A nanobody against an ATP-cone domain-containing protein from Thermofilaceae

The starting design is a 112-residue nanobody that sits against a helical surface of an ATP-cone domain-containing protein from Thermofilaceae.

Target: MSQRASRRTCPQGYFVNKVADIIARGARLEELQAVALEIVVSEVHLRGLLEVSAEEGMREDVESFLEEIDRAKKMIYRAYRVFVSEAKRTRVVRWR

Starting binder: EVQLVESGGGLVQAGGSLRLSCVASGISFKGQNMAWYRQPPGNERDWVATILGPLIVIADSVKGRFTVSRDNAKNTLYLQMNSLEPEDTATYYCWDQDYNIWGQGTLVTVSS

In silico complex, binder last:
Amino acid sequence: MSQRASRRTCPQGYFVNKVADIIARGARLEELQAVALEIVVSEVHLRGLLEVSAEEGMREDVESFLEEIDRAKKMIYRAYRVFVSEAKRTRVVRWR
Amino acid sequence: EVQLVESGGGLVQAGGSLRLSCVASGISFKGQNMAWYRQPPGNERDWVATILGPLIVIADSVKGRFTVSRDNAKNTLYLQMNSLEPEDTATYYCWDQDYNIWGQGTLVTVSS
Repeated sequence: MSQRASRRTCPQGYFVNKVADIIARGARLEELQAVALEIVVSEVHLRGLLEVSAEEGMREDVESFLEEIDRAKKMIYRAYRVFVSEAKRTRVVRWR
Repeated sequence: EVQLVESGGGLVQAGGSLRLSCVASGISFKGQNMAWYRQPPGNERDWVATILGPLIVIADSVKGRFTVSRDNAKNTLYLQMNSLEPEDTATYYCWDQDYNIWGQGTLVTVSS
């Protein structure tokens, strides 16, 4: 039952794992931008499914994937903040 | 209390430009997850663009014509709409995902 509803949604952990891999390899801004695009497009699709589906099992599956997407977005934001902090610290030291 | 107020809508000729504003109050955090959506008359709500911290994602249907910017000092999100077409006619909404709140909307009408 939930299989049919979730075959168009991301597998559990897909985005979190993808972002974690990018971070572990020393994230580049362009990699974070690319995965952010993928995440947002998937989110828009999933929210559209909630607007047209009345099936409870499908709704639960979609809501679970949206929660994972929210976690992935926060990982991206935290990674960006660290990246900006590292750049500022290095730049200030080098030029003073 | 968080509130979102959109403004800048109006009547414009095809090929023209408009700049929409979304002023947020009660929000003190940077890096918010916010979006622009639009609802054409008698149709479902369509996604336009998303801000995810410093990252901006724009829908393919408006890429190259619409851009997004932010003024942190004014706590304002902007949607710059260029080369407007009649199919861009819609009520435009600002959405904050973290608070799950929507603005009241601002109407954009593009005449041929």

Numbering is sequential along each chain. In the binder's CDR2, T50, L52, P54, L55 and V57 cover a largely hydrophobic patch formed by target L32, A36, L37, V40, I76, Y77 and Y80, with K73 at its edge. Binder N33 and Q97 also meet that lysine, while binder W47 lies against target V40 and V44, and binder W95 against target R47.

All structures and binding outcomes here are computed, and none has been checked experimentally. Each mutant changes the binder and is compared with the reference, the best design so far.

1. With V to I at position 57, predicted binding persists essentially unchanged. Isoleucine keeps valine's contacts with target A36 and L37 but loses V40, while binder R45 gains a salt bridge to target E51. The starting design remains the reference.

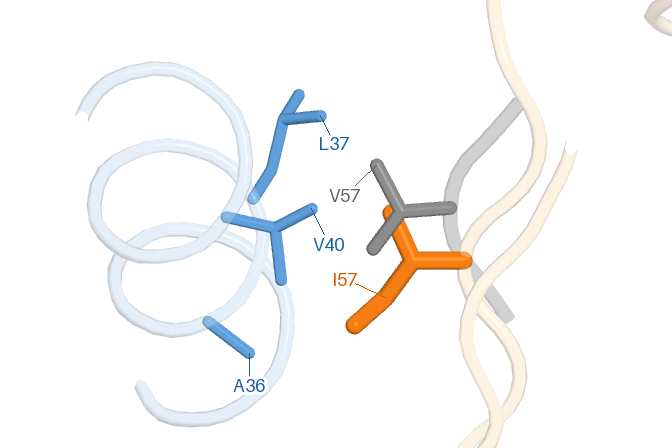
V to I at position 57 beside target A36, L37 and V40, with the old side chain gray, the new one orange and target residues blue. Throughout, dashed lines are the polar contacts of just the one model drawn; the text counts only contacts that most of the models share.

2. Changing P to I at position 54 is expected to weaken the complex. Proline rests against target Y77 and Y80, whereas the mutant cannot be placed reliably. Isoleucine is also hydrophobic, so the ring's shape or its restraint on the loop may be what matters. Proline stays.

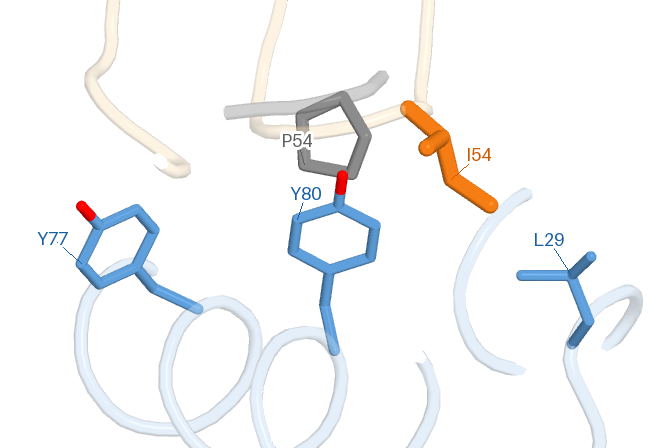
P to I at position 54, with target L29, Y77 and Y80.

3. Together, P to L at position 54 and L to I at position 55 leave the binder holding less tightly in the model. No dependable pose replaces the original packing on target Y77, Y80 and L32. Losing proline is again a plausible cause, though its neighbour may contribute. Neither change is kept.

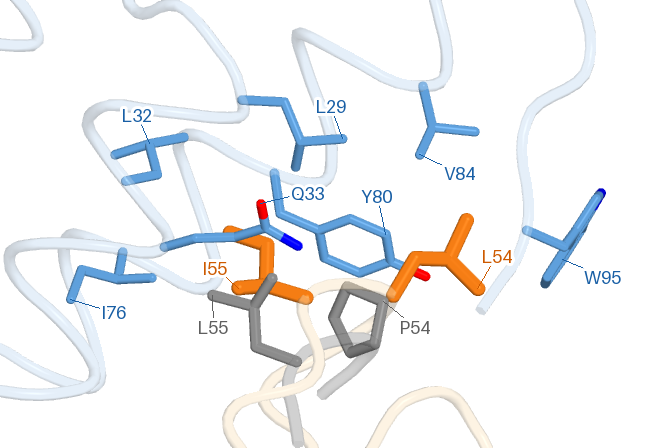
P to L at position 54 and L to I at position 55, with the target's L29, L32, Q33, I76, Y80, V84 and W95.

4. There is reason to expect that N to S at position 33, with L to I at position 52, makes binding stronger. Asparagine only leans on target K73, while serine also hydrogen-bonds to it. Isoleucine retains leucine's contacts with target K73 and I76, and binder Q97 now packs against the lysine too. Better engagement of K73 may explain the gain, but the changes cannot be separated. This mutant becomes the reference.

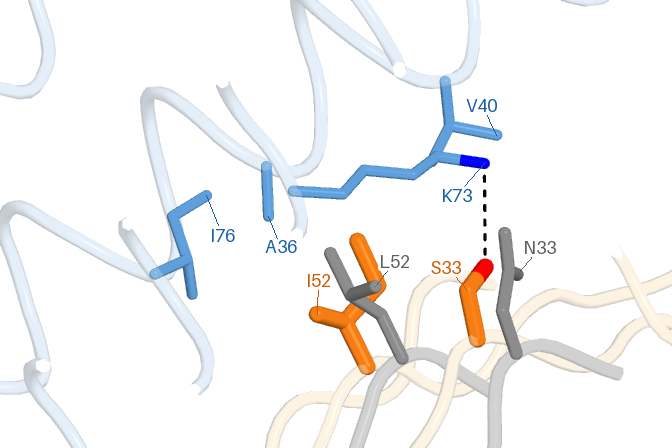
N to S at position 33 and L to I at position 52, with target A36, V40, K73 and I76.

5. According to the structural model, S to A at position 33 plus L to K at position 55 greatly decreases binding. The mutant has no convincing pose. Alanine lacks the hydroxyl that bonds to target K73, and lysine brings a charge where leucine nestles against target L29, L32 and Q33. Either could be costly, and both are dropped.

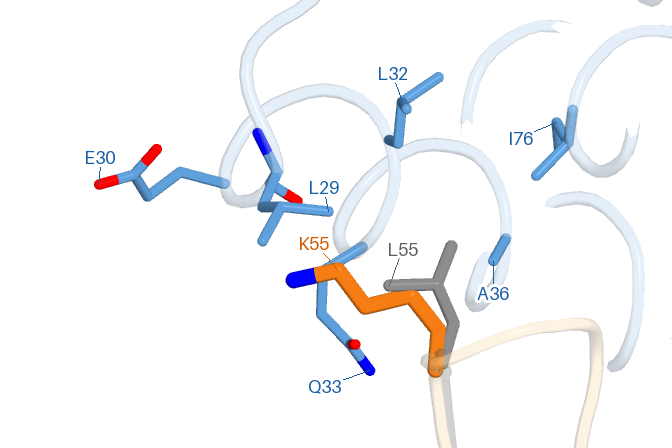
L to K at position 55, overlaid on the reference pose, with target L29, E30, L32, Q33, A36 and I76.

6. Carrying G to A at position 53, the binder is predicted to attach about as firmly. Glycine grazes target Y77 and Y80, and alanine only brushes Y77. Binder L55 trades its contact with target Q33 for Y80. The methyl group seems tolerated, but the reference stays.

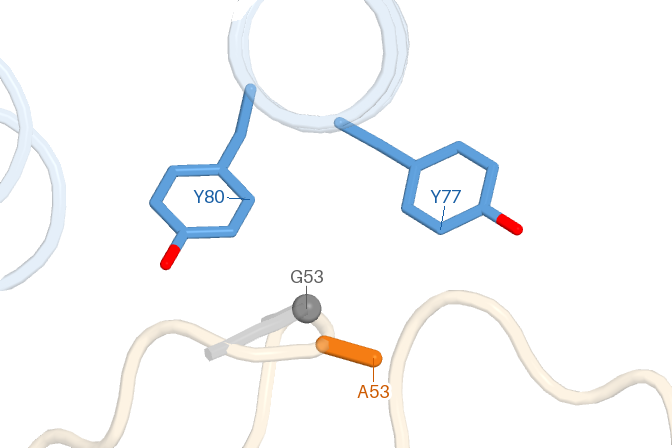
G to A at position 53, with target Y77 and Y80.

7. For V to I at position 57, now on the updated reference, modelled binding stays about level. Both side chains touch target A36, L37 and V40, so the extra carbon finds no new partner. Valine is retained.

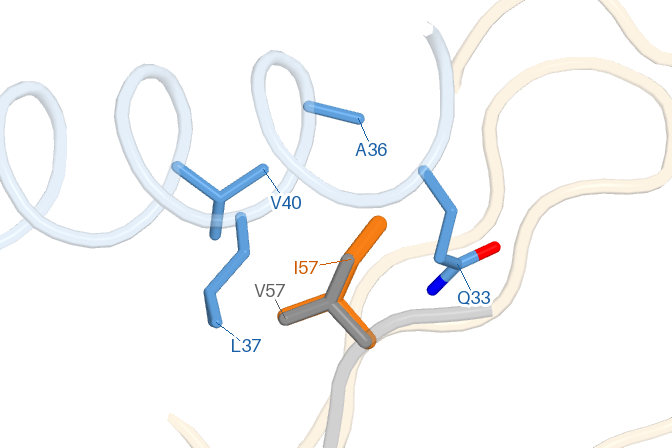
V to I at position 57, with target Q33, A36, L37 and V40.

8. Combining G to A at position 53 with L to F at position 55 is expected to strengthen the complex. Phenylalanine keeps leucine's contacts with target L29, L32 and Q33 and reaches A36, I76 and Y80. Alanine now packs against target Y77, which glycine only grazes, and binder I52 gains target A36 and V40. Since alanine alone makes little difference, the ring's wider coverage is the likelier cause, perhaps helped by its pairing with alanine. Both changes enter the reference.

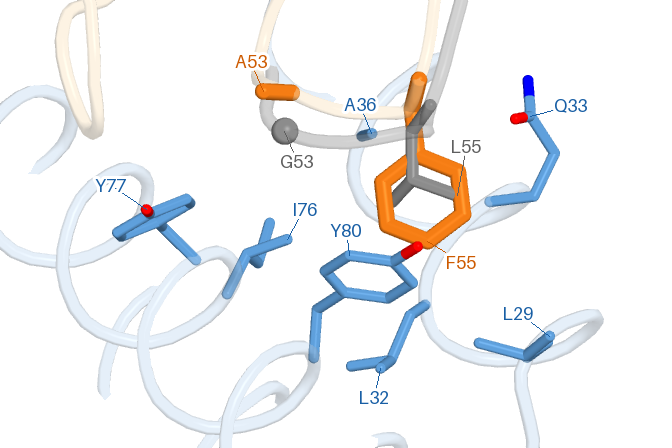
G to A at position 53 and L to F at position 55, with target L29, L32, Q33, A36, I76, Y77 and Y80.

9. Changing K to E at position 30 leaves the binder gripping more tightly in the prediction. Lysine makes only glancing contact with target Y77. Glutamate hydrogen-bonds to that tyrosine and forms a salt bridge with target R81, so the reversed charge appears to suit this basic edge of the site. The change is carried forward.

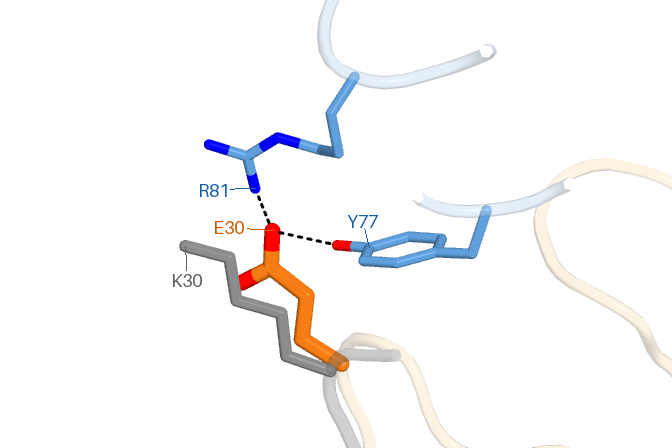
K to E at position 30, with target Y77 and R81.

10. We can expect E to A at position 30, with I to Y at position 52, to make binding much weaker. Alanine forfeits glutamate's bonds to target Y77 and R81. Tyrosine still touches target A36, K73 and I76 and bonds to the K73 backbone, but loses V40. Binder W47 also leaves that valine, and binder D98 loses its salt bridge to target K74, suggesting that the bulky ring may shift the interface. Neither change survives.

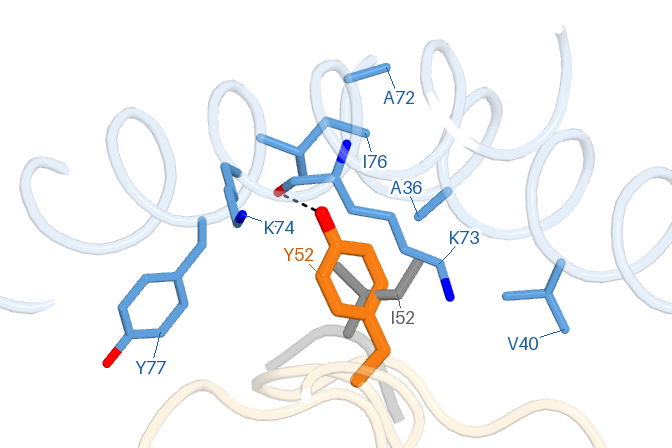
I to Y at position 52, with target A36, V40, A72, K73, K74, I76 and Y77.

11. In the structural model, V to P at position 57 plus D to Q at position 98 sharply decreases binding. Proline preserves valine's contacts with target L37 and V40, though it could distort the backbone. Neutral glutamine loses aspartate's salt bridge to target K74 and finds no lasting partner. New contacts elsewhere, including a hydrogen bond from binder N100 to target R47, do not compensate. The reference stands.

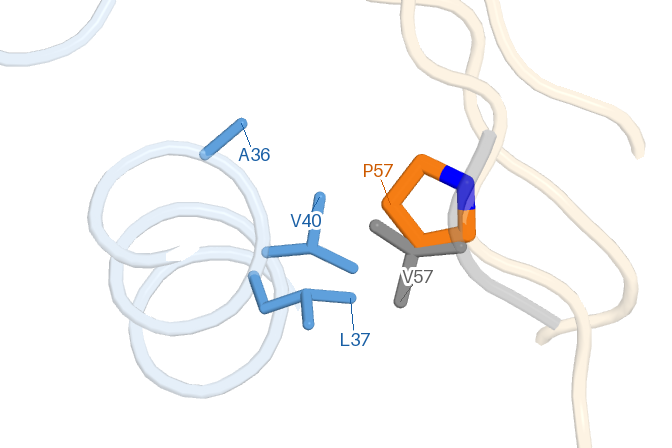
V to P at position 57, with target A36, L37 and V40.

12. Carrying I to L at position 52 and V to T at position 57, the binder is predicted to attach far less firmly. Leucine holds target A36 and K73 but gives up V40 and I76. Threonine keeps valine's contacts while bringing a hydroxyl to the nonpolar target L37 and V40. Binder D98 also approaches the like-charged target D70. Poorer hydrophobic fit is a reasonable reading, and the mutant is set aside.

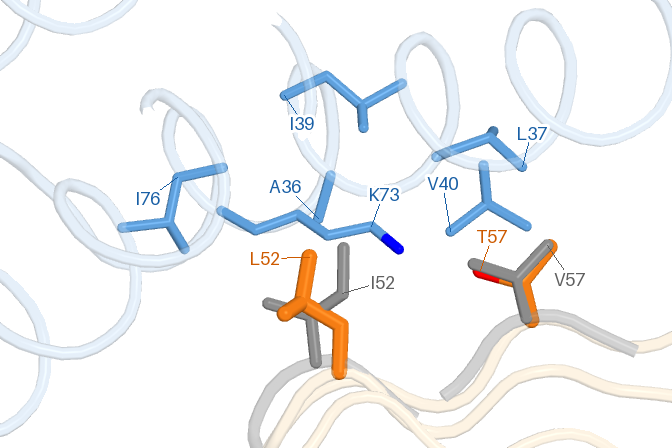
I to L at position 52 and V to T at position 57, with target A36, L37, I39, V40, K73 and I76.

13. With S to D at position 33 and F to H at position 55, predicted binding deteriorates severely. Aspartate could in principle replace serine's bond to target K73, but no trustworthy pose emerges. Histidine is more polar than phenylalanine and may be a poor match for target L32, A36 and I76. Both changes are discarded.

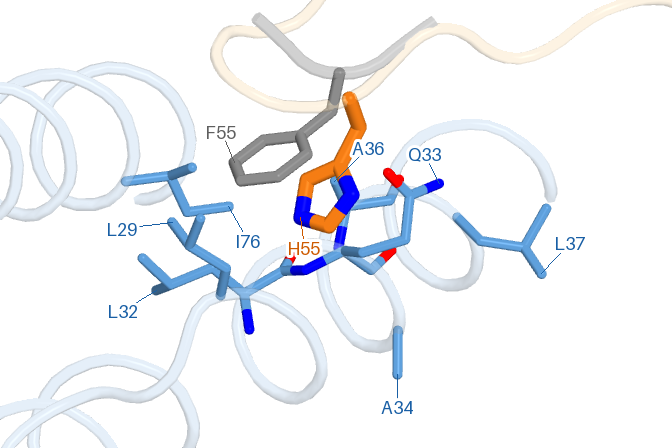
F to H at position 55, overlaid on the reference pose, with target L29, L32, Q33, A34, A36, L37 and I76.

14. Pairing F to I at position 55 with Q to R at position 97 is expected to weaken the complex greatly. The binder's placement becomes uncertain. Isoleucine may not span target L32, Q33, A36 and I76 as the ring does. Glutamine hydrogen-bonds to both target E43 and K73, whereas arginine might suit the former and repel the latter. The reference is unchanged.

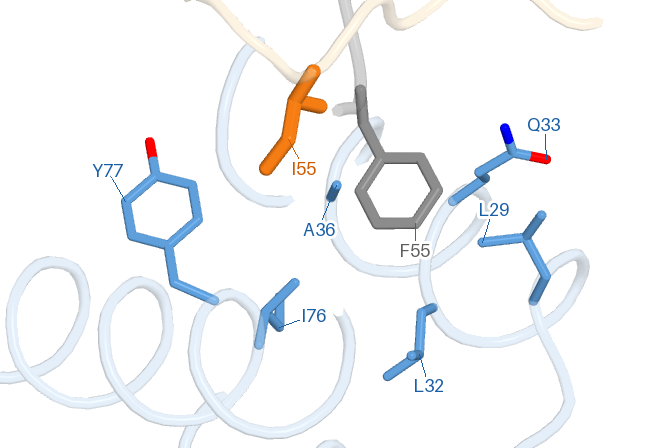
F to I at position 55, with target L29, L32, Q33, A36, I76 and Y77.

15. Together, T to Q at position 50 and I to L at position 52 leave the modelled complex much looser. Glutamine touches target V40, as threonine does. Leucine again loses target I76, and binder D98 again nears target D70. The recurrence casts suspicion on leucine, without clearing glutamine. Neither is adopted.

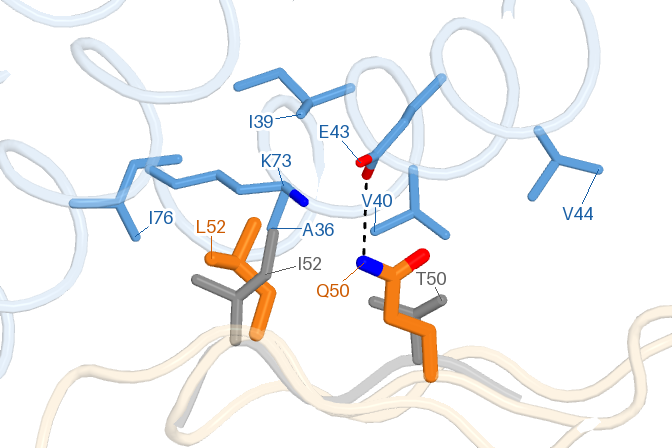
T to Q at position 50 and I to L at position 52, with target A36, I39, V40, E43, V44, K73 and I76.

16. There is reason to expect that T to L at position 50 makes binding far weaker. Threonine packs against target V40, while the leucine mutant yields no credible pose. Greater hydrophobicity is evidently not enough, and, taken with glutamine, this suggests limited room. Threonine stays.

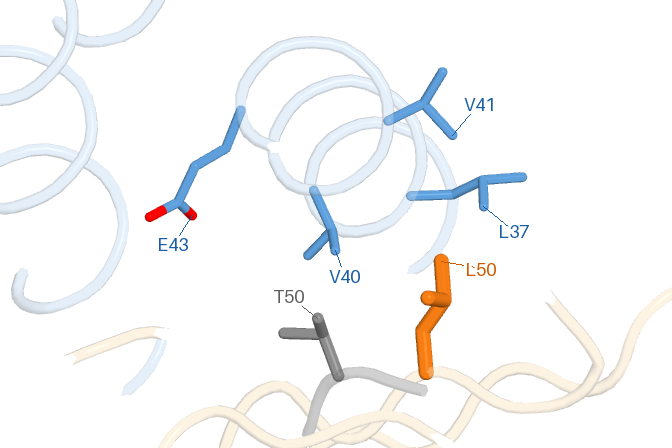
T to L at position 50, with target L37, V40, V41 and E43.

The best design overall is mutant 9, which carries E30, S33, I52, A53 and F55. Its predicted binding is far better than the starting design's, although confidence in the interface is only moderate.

Final binder: EVQLVESGGGLVQAGGSLRLSCVASGISFEGQSMAWYRQPPGNERDWVATIIAPFIVIADSVKGRFTVSRDNAKNTLYLQMNSLEPEDTATYYCWDQDYNIWGQGTLVTVSS

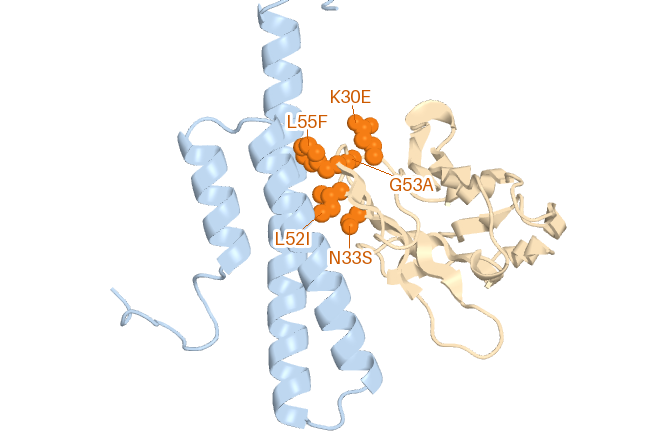
The final complex, with the target pale blue, the binder pale orange and side chains that differ from the start as orange spheres.

The predictions favor a closely fitted hydrophobic core. On the binder, that means W47 and a compact threonine at 50 over target V40, isoleucine at 52 reaching target A36, V40 and I76, and phenylalanine at 55 across target L32, A36 and I76. Binder A53 and P54 meet the target's tyrosines, and either valine or isoleucine suits 57.

Around this core, the models favor polar partners for the target's basic residues: binder E30 for R81, S33 and Q97 for K73, and D98 for K74. They argue against replacing binder P54, lengthening the side chain at 50, putting leucine or tyrosine at 52, or adding polarity at 55 and 57. The warnings for 52, 55 and 57 are less certain because they rest on paired changes.